The FKBP-type domain of the 46 kDa FK506-binding nuclear protein from Spodoptera frugiperda posed a problem of mixed chemistry: a binder had to cover a cluster of aromatic and aliphatic side chains while accommodating the charged groups and exposed backbone around it.

Target sequence: GKVVMVYYEGRLKQNNKMFDNCVKGPGFKFRLGSKEVISGWDVGIAGMKVGGKRKIVCPPAMAYGAKGSPPVIPPNSTLVFEVDLKNVK

Starting antibody Fv: VH: QVELVQSGAEVKKPGESLKISCKGSGYFSPSSFIGWVRQAPGKGLEWMGIILLDDSWTRYSPSFQGQVTISADKSISTAYLQWSSLKASDTAMYYCARTESIFFEFSFHYWGQGTLVTVSS VL: DIALTQPASVSGSPGQSITISCTGTSSDVGRLEYVSWYQQHPGKAPKLMIYEVSKRPSGVSNRFSGSKSGNTASLTISGLQAEDEADYYCSSYAKSQVLFVFGGGTKLTVL

In silico complex, binder last:
């Protein structure tokens, strides 16, 4: 339920292509556990402490599923994130 | 802070070409789209198309396919909307707008100030 | 055709709640999984008020809420204020086709 700010890089597991990042500024802001992001993030970021870093592997069921998010995320994609928790409010 | 700054107003004649721009500043996600939206005087919003700046992948509304060209120069974070031959019916306000991130729900969180294009003899 | 139907106008008095509807007419757009609502004051760029049916971006008042039932999405504005007088557009995104459409817009008048 807390608001977090993270730096991250996201890559497709199948070809290691980076599809998104946030590595500067105040960070990407969202409310943890509130389904504002993919479920793999709500689960994988839970329990992190400020200054912590985690590699989070999100299977399709916890990411964008069979539909993907064309054209960026193909169908049935496993996503690999490196996440750095910068702040909790 | 993300900002979108559009080129200035244009007064043109039918048959002339035109290229207008939308420059983004701040963080620019590789997964962000820049979209173009038309609003004719007194009318509603019309989606024209989108471009992914990273590789210039584009998707046009069926209504605008073949009528305009959407392009980009990612080195300066700029998208363009271009006509080869303007018509009087192209008179409108043109907005660029941008999506947020990969947690992408295809909604336009950021909007430029608009570019008024007037096409008259 | 891909279309979203909105009433041309709605009105309410200060302090009341009002609801603006948005009804889909195509199978992909009519699913309304990715509905957004935009507010536009005269002479200004649109502002995102609601995304993904019911989510509010940072900085948008909790007086604005979104919902859907079947093929109709709704924007509800509670505690109506004079500054809420504007045009409101719904939009839908058909993810599999990468198609986006706006509704025709609704003029909200605060009496």
């Amino acid at each position: 339920g807390k608001v977090v700010m993270v730096y991250y890089e996201g890559r497709l597991k199948q070809n290691n292509k980076m599809f998104d990042n946030c590595v500067k500024g105040p960070g990407f802001k969202f409310r943890l556990g509130s389904k504002e992001v993919i479920s793999g993030w709500d689960v994988g970021i839970a329990g992190m402490k400020v200054g912590g870093k985690r590699k989070i592997v999100c299977p399709p069921a916890m990411a964008y599923g069979a539909k993907g998010s064309p054209p960026v995320i193909p169908p049935n994609s496993t996503l690999v994130f490196e996440v750095d928790l910068k702040n909790v409010k | 802070q993300v900002e979108l700054v559009q080129s200035g107003a244009e007064v043109k004649k039918p048959g002339e070409s035109l290229k207008i721009s939308c420059k983004g500043s701040g963080y620019f996600s590789p997964s962000s789209f820049i979209g173009w939206v038309r609003q004719a005087p007194g009318k509603g919003l019309e989606w024209m198309g989108i471009i992914l700046l990273d590789d210039s992948w584009t998707r046009y509304s069926p209504s605008f396919q073949g009528q305009v060209t959407i392009s980009a120069d990612k080195s300066i974070s700029t998208a363009y909307l271009q006509w080869s031959s303007l018509k009087a019916s192209d008179t409108a306000m043109y907005y660029c707008a941008r999506t947020e991130s990969i947690f992408f729900e295809f909604s336009f969180h950021y909007w430029g100030q608009g570019t008024l294009v007037t096409v008259s003899s | 055709d891909i279309a979203l139907t909105q009433p041309a106008s709605v009105s309410g008095s200060p302090g009341q709640s009002i609801t603006i509807s948005c009804t889909g007419t195509s199978s992909d757009v009519g699913r309304l999984e990715y509905v957004s609502w935009y507010q536009q004051h005269p002479g200004k760029a649109p502002k995102l008020m609601i995304y993904e049916v019911s989510k509010r971006p940072s900085g948008v008042s909790n007086r604005f809420s979104g919902s859907k039932s079947g093929n109709t999405a709704s924007l509800t504005i509670s505690g109506l204020q004079a500054e809420d007088e504007a045009d409101y557009y719904c939009s839908s995104y058909a993810k599999s086709q990468v198609l986006f459409v706006f509704g025709g817009g609704t003029k909200l008048t605060v009496l």

Residues were numbered sequentially along each chain, not by an antibody convention. All structures and binding changes were computed rather than measured, with each outcome reflecting how a structure prediction model rated the interface.

At the start, heavy-chain I102 and F103 in CDR-H3 lay against the hydrophobic cluster, CDR-H1 ran along target F19 to C22, and both antibody chains met the target loop containing P70 and P71. Each variant was made from, and compared with, the best design so far, called the baseline.

## Heavy-chain S31Q

The replacement S31Q in CDR-H1 was predicted to be harmful. Serine had donated a hydrogen bond to the backbone of target F19 and rested against V72. Glutamine may have been too long for this space, although the variant could not be placed reliably enough to tell.

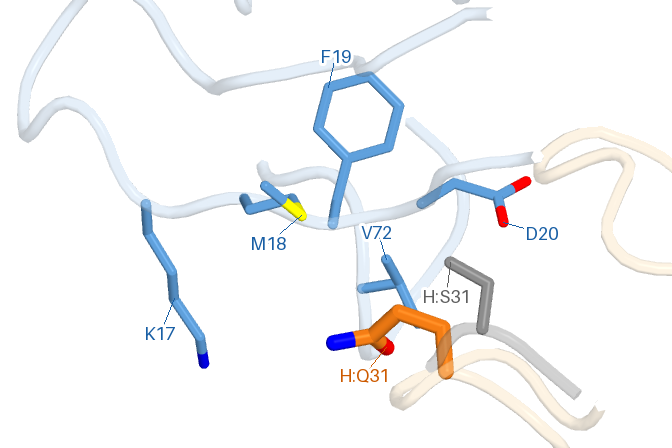
Heavy-chain S31Q is overlaid on the baseline pose near target F19, D20 and V72, with the old side chain gray, the new one orange and target residues blue. Only one of the repeated predictions is pictured each time, with dashes for its possible hydrogen bonds; the discussion ignores those that don't recur across predictions.

## Heavy-chain F104R/F106N

The CDR-H3 pair F104R/F106N scored below the baseline. Neither phenylalanine had touched the target consistently, and the variant's binding geometry was uncertain, so contacts did not explain the loss. Removing two aromatic rings might have disturbed the shape of the loop.

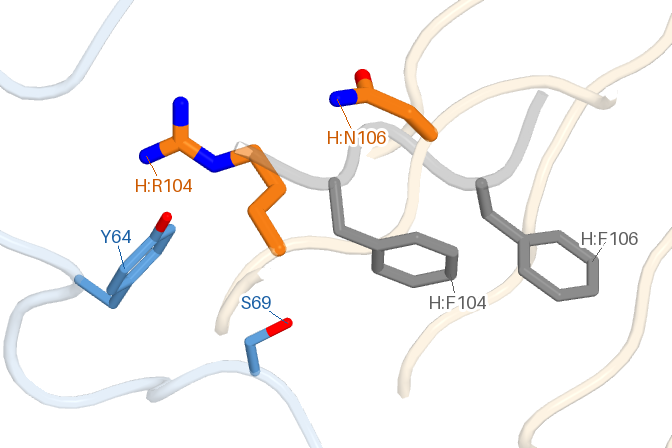
Heavy-chain F104R/F106N is superimposed on the baseline pose, with target Y64 and S69.

## Light-chain E33D

Predicted affinity was lower with E33D in CDR-L1. Glutamate had only grazed target K67, and aspartate offered the same charge on a shorter side chain. The calculation found no dependable placement for the variant, leaving the cause unclear.

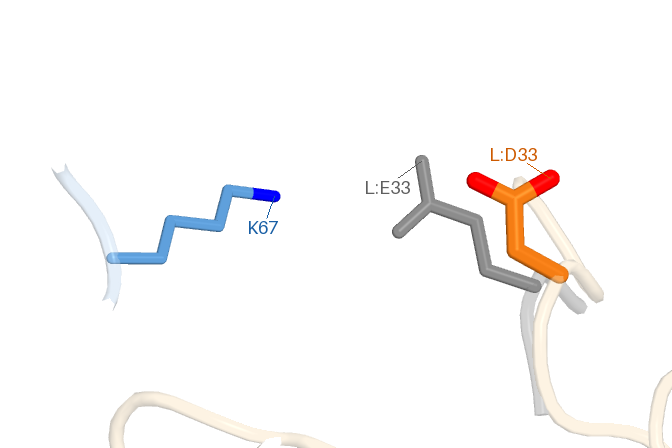
Light-chain E33D is laid onto the baseline pose beside target K67.

## Heavy-chain D54L/light-chain K55R

Together, heavy-chain D54L/light-chain K55R scored far above the starting design and became the baseline. In CDR-H2, aspartate had made no lasting contact, whereas leucine brushed target M18 and F19. In CDR-L2, lysine's hydrogen bond to the backbone of target K35 gave way to arginine's bond to the S34 backbone, along with packing and a salt bridge to E36. Arginine's broad guanidinium group can serve several partners at once, but this variant alone could not divide the credit. Elsewhere, heavy-chain Y27 gained contact with target K24, and heavy-chain I102 lost its contacts with target Y64.

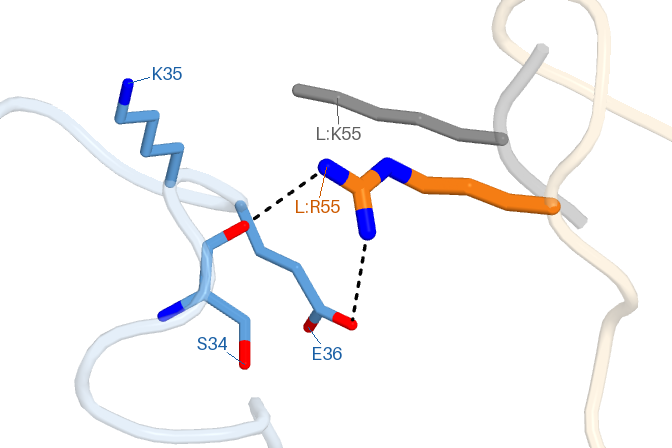
Light-chain K55R is shown with target S34, K35 and E36.

## Heavy-chain Y27L

The calculation disfavored Y27L in CDR-H1. Tyrosine had formed hydrogen bonds to the side chain and backbone of target N21 while lying against N21, C22 and K24. Leucine kept only the K24 contact, probably because it lacked both the ring's reach and the hydroxyl group.

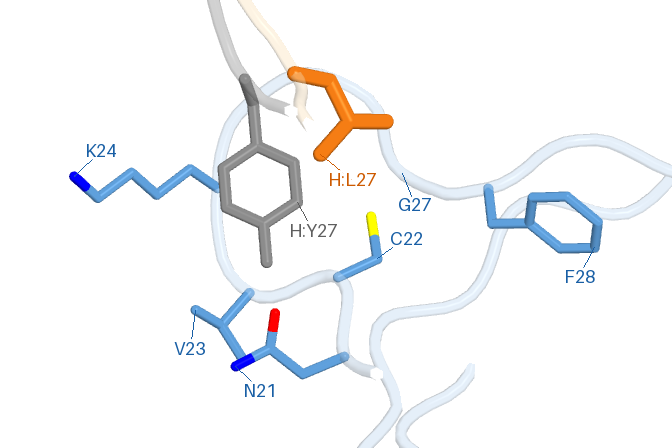
Heavy-chain Y27L appears near target N21, C22 and K24.

## Heavy-chain F104R

On its own, F104R was predicted to be helpful and was carried forward. In this baseline, phenylalanine had leaned on target F28 and E36. Arginine preserved the F28 packing, formed a salt bridge with E36 and donated a hydrogen bond to the K29 backbone, apparently suiting a spot where aromatic and acidic surfaces met. It prevailed even though light-chain R31 came near the similarly charged target K67. The result cast suspicion on heavy-chain F106N in the earlier pair, although the baseline had since changed.

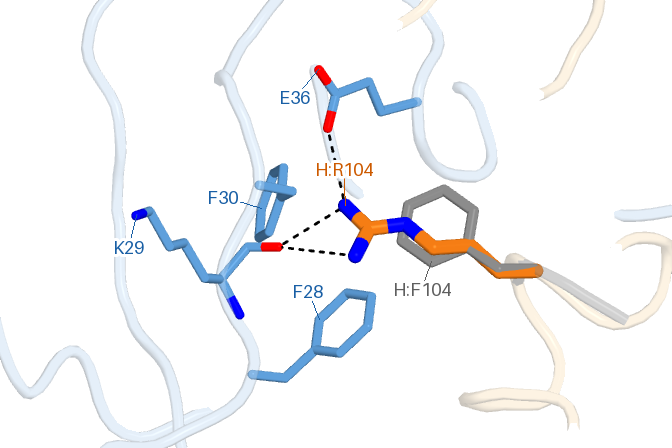
Heavy-chain F104R is drawn with target F28, K29 and E36.

## Heavy-chain F103L/light-chain E52R

The variant with heavy-chain F103L/light-chain E52R had lower predicted affinity. Phenylalanine had occupied a pocket formed by target Y8, F28, V37, I38, W41 and F81, and leucine no longer reached F28 or V37. Light-chain E52 had skimmed target K35, while arginine found no stable partner. Target D20 also exchanged its contacts with heavy-chain I102 for hydrogen bonds to heavy-chain S31 and S101. An underfilled pocket was a plausible cause, but neither replacement was tested alone.

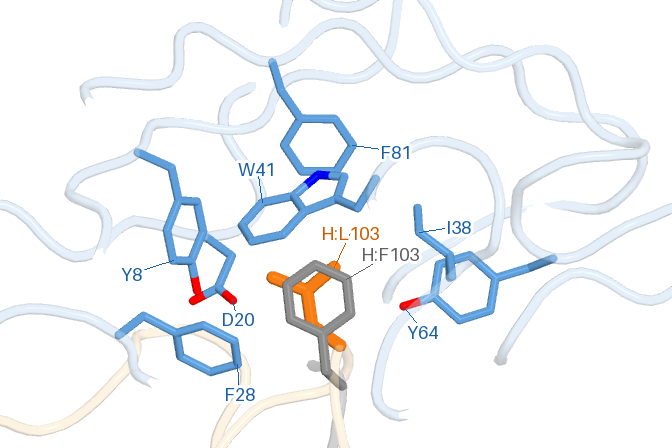
Heavy-chain F103L is shown among target Y8, F28, I38, W41 and F81.

## Heavy-chain E105M

E105M in CDR-H3 was favored by the calculation and joined the baseline. Glutamate's hydrogen bond to target S69 was traded for methionine packing against V72, which suggested that a flexible nonpolar side chain suited this loop better. Heavy-chain L54 and I102 gained packing against target F19, and the heavy-chain S31 backbone bonded to target D20. These gains apparently outweighed the loss of contacts between heavy-chain Y27 and target N21, and of the salt bridge from light-chain R55 to target E36.

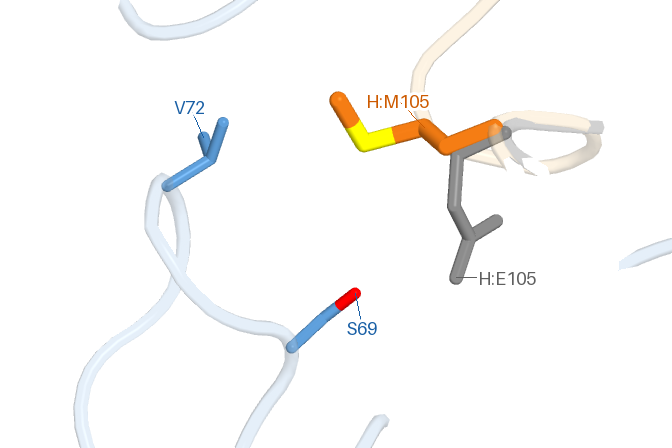
Heavy-chain E105M appears beside target S69 and V72.

## Heavy-chain P30I

With P30I in CDR-H1, the design scored below the baseline. Proline had fitted against target M18, D20 and N21. Isoleucine added a backbone hydrogen bond to D20 but touched neither neighbor, and heavy-chain F103 lost contact with target Y8. Proline's compact, rigid ring seemed more useful than the extra bond.

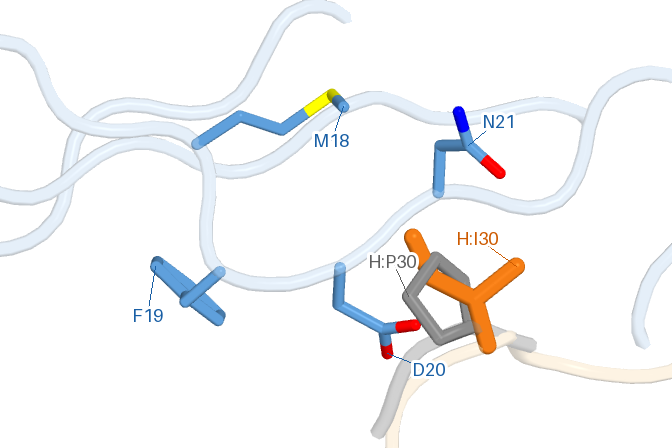
Heavy-chain P30I is drawn alongside target M18, F19, D20 and N21.

## Heavy-chain S101L

Predicted affinity was much lower after S101L in CDR-H3. Serine had sat against target F28, and the leucine variant yielded no trustworthy arrangement of the complex. The added bulk may have crowded the loop where it approached the hydrophobic pocket.

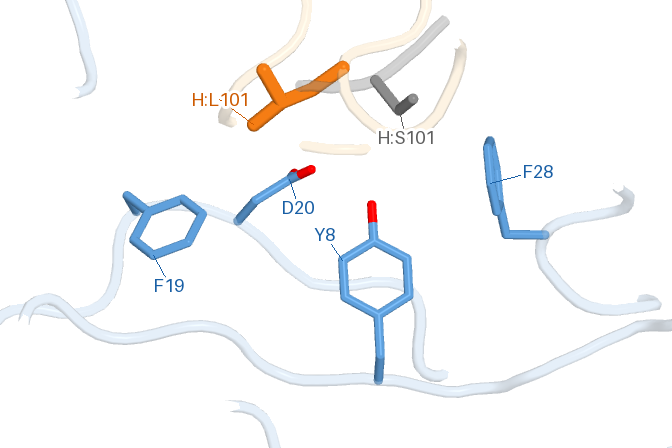
Heavy-chain S101L is overlaid on the baseline pose near target Y8, F19, D20 and F28.

## Heavy-chain E100Q/F103I

The combination E100Q/F103I was strongly disfavored. Glutamate had made only glancing contact with target F28, and glutamine made none that persisted. Isoleucine retained target F28 and V37 but lost Y8, I38, W41 and F81. Packing also disappeared between heavy-chain S101 and target F28, and between light-chain K95 and target S69. A smaller side chain again seemed to fill the pocket poorly, though removing the charge at position 100 could have contributed.

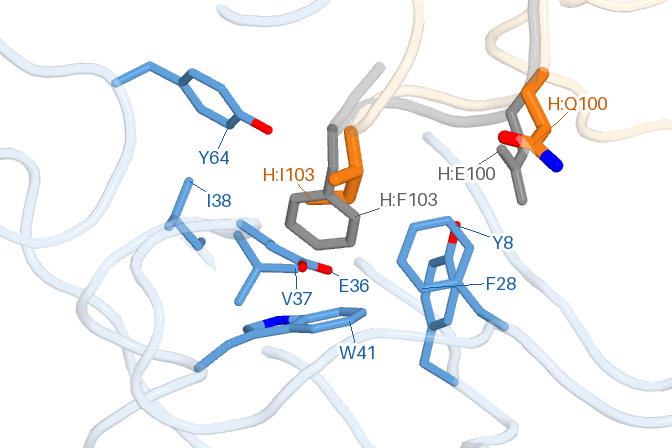
Heavy-chain E100Q/F103I is shown with target Y8, F28, V37, I38 and W41.

## Heavy-chain S31N

S31N was predicted to be very harmful. Asparagine pressed against target F19, D20 and V72 but gave up serine's hydrogen bonds to the F19 backbone and to D20. Heavy-chain P30 and L54 lost packing against target M18 and F19, respectively, and heavy-chain I102 lost a backbone hydrogen bond to target Y64 that the baseline had regained. Together with S31Q, this suggested that the position suited a small hydroxyl better than a larger amide.

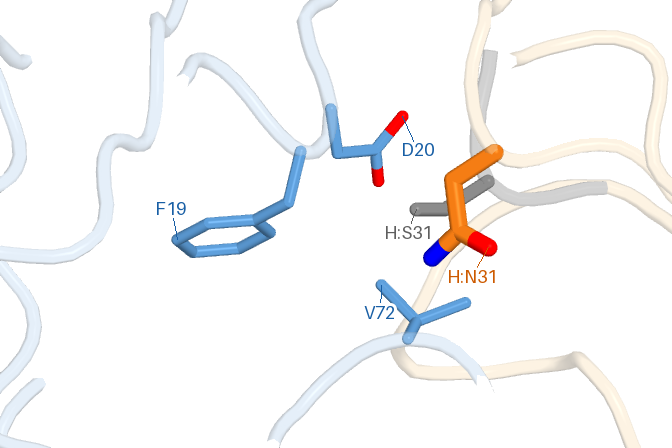
Heavy-chain S31N appears with target F19, D20 and V72.

## Heavy-chain L54D

The reversion L54D scored below the baseline. Leucine's packing against target F19 vanished, aspartate made no regular contact, and the CDR-H1 contacts rearranged. Because light-chain R55 remained, this variant showed that leucine made its own contribution to predicted affinity, presumably by offering a nonpolar surface to the aromatic ring.

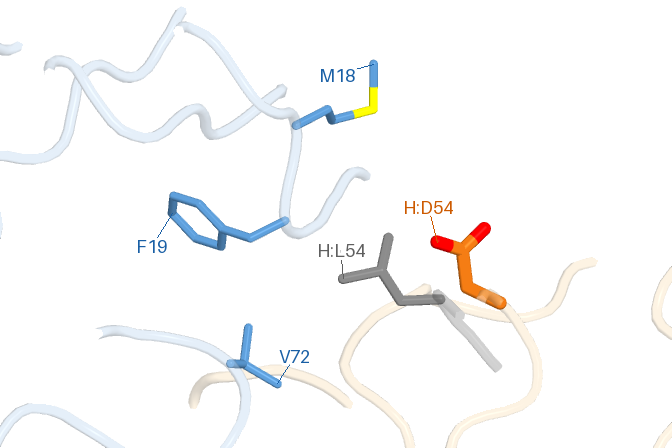
Heavy-chain L54D is drawn near target M18, F19 and V72.

## Heavy-chain P30S

P30S was disfavored by the calculation. Serine formed a backbone hydrogen bond to target D20 but surrendered proline's packing against M18, D20 and N21. A small polar residue had now fared poorly as well as a larger nonpolar one, pointing to proline's shape or its restraint of the backbone.

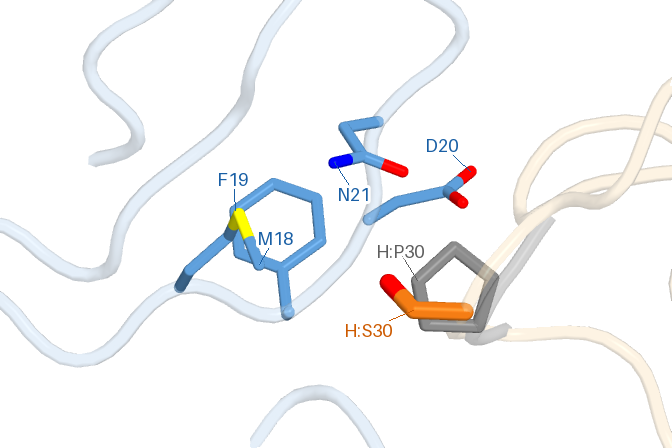
Heavy-chain P30S is shown beside target M18, F19, D20 and N21.

## Heavy-chain F33W

The CDR-H1 replacement F33W scored far below the baseline. Both rings lay against target P71, and heavy-chain Y27 even gained a hydrogen bond to target N21, so the contacts did not account for the drop. The larger indole may have fitted poorly among neighboring antibody residues.

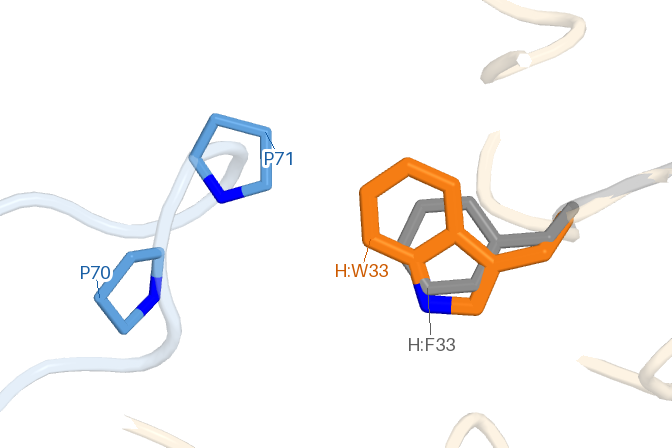
Heavy-chain F33W appears next to target P70 and P71.

## Heavy-chain F103R/light-chain Y93W

For heavy-chain F103R/light-chain Y93W, predicted affinity was far lower. Arginine formed a hydrogen bond to target Y8 and kept F28, V37 and W41, but lost I38 and F81. Backbone hydrogen bonds from heavy-chain S31 to target D20 and from heavy-chain I102 to target Y64 also disappeared. Either ring at light-chain position 93 merely brushed target P70. Burying a charge in a hydrophobic pocket was the likelier penalty, although the replacements were not separated.

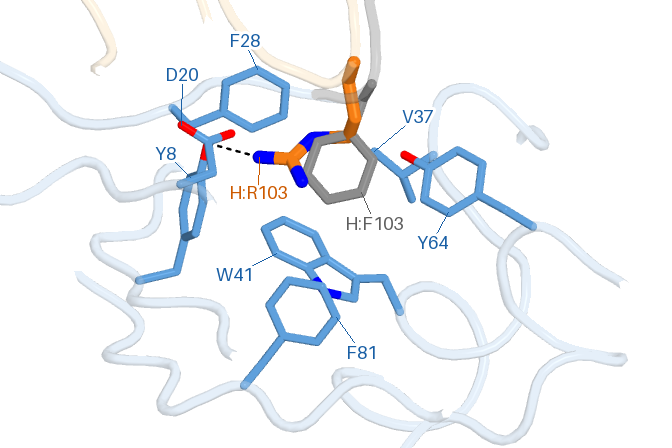
Heavy-chain F103R is drawn among target Y8, F28, V37, W41 and F81.

## Heavy-chain L54Y/R104H

The pair L54Y/R104H was predicted to be severely harmful. Tyrosine did not reproduce leucine's packing against target F19. Histidine, shorter than arginine and usually neutral, scarcely reached target F28 and E36, forfeiting the salt bridge and the hydrogen bond to the K29 backbone. Heavy-chain P30 and S31 lost contacts too. Either replacement, or both, could have caused the decline.

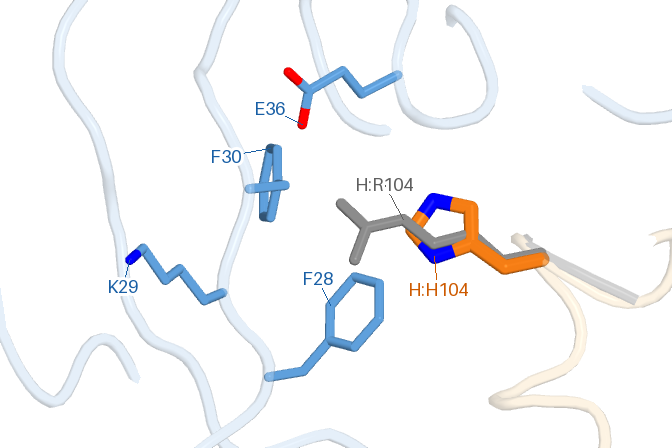
Heavy-chain R104H is shown with target F28, K29 and E36.

## What the predictions favored

The best design combined heavy-chain D54L/F104R/E105M with light-chain K55R. It scored far above the start, and its interface was predicted with confidence.

Final sequence: VH: QVELVQSGAEVKKPGESLKISCKGSGYFSPSSFIGWVRQAPGKGLEWMGIILLLDSWTRYSPSFQGQVTISADKSISTAYLQWSSLKASDTAMYYCARTESIFRMFSFHYWGQGTLVTVSS VL: DIALTQPASVSGSPGQSITISCTGTSSDVGRLEYVSWYQQHPGKAPKLMIYEVSRRPSGVSNRFSGSKSGNTASLTISGLQAEDEADYYCSSYAKSQVLFVFGGGTKLTVL

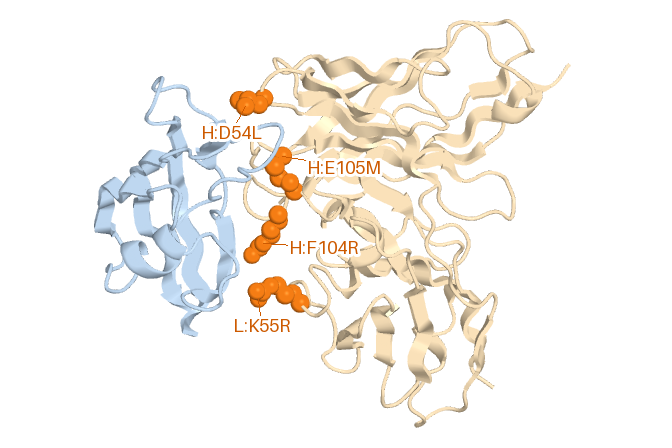
The whole final complex is shown with the target pale blue, the binder pale orange and the side chains that differ from the start as orange spheres.

The predictions favored a hydrophobic center built on CDR-H3. Heavy-chain F103 filled the pocket around target W41, beside heavy-chain I102, which made broad contacts but was never varied. Every variant lacking that phenylalanine scored lower, though each carried a second replacement. Nonpolar side chains were also preferred to acidic ones at heavy-chain positions 54 and 105, where leucine met target F19 and methionine met target V72.

At the rim, the calculation favored side chains able both to pack and to form hydrogen bonds. These included heavy-chain R104 between target F28 and E36, and heavy-chain Y27 near target N21 and C22, although that tyrosine ultimately kept only its C22 packing. Light-chain R55 bonded to the backbone of target S34 and K35, but its benefit was never isolated.

Elsewhere, the predictions favored preserving a close fit, with heavy-chain proline at 30, serine at 31 and 101, and phenylalanine at 33. They argued against enlarging those serines or that ring, shortening light-chain E33 and, less directly, putting a smaller or charged side chain into the central pocket.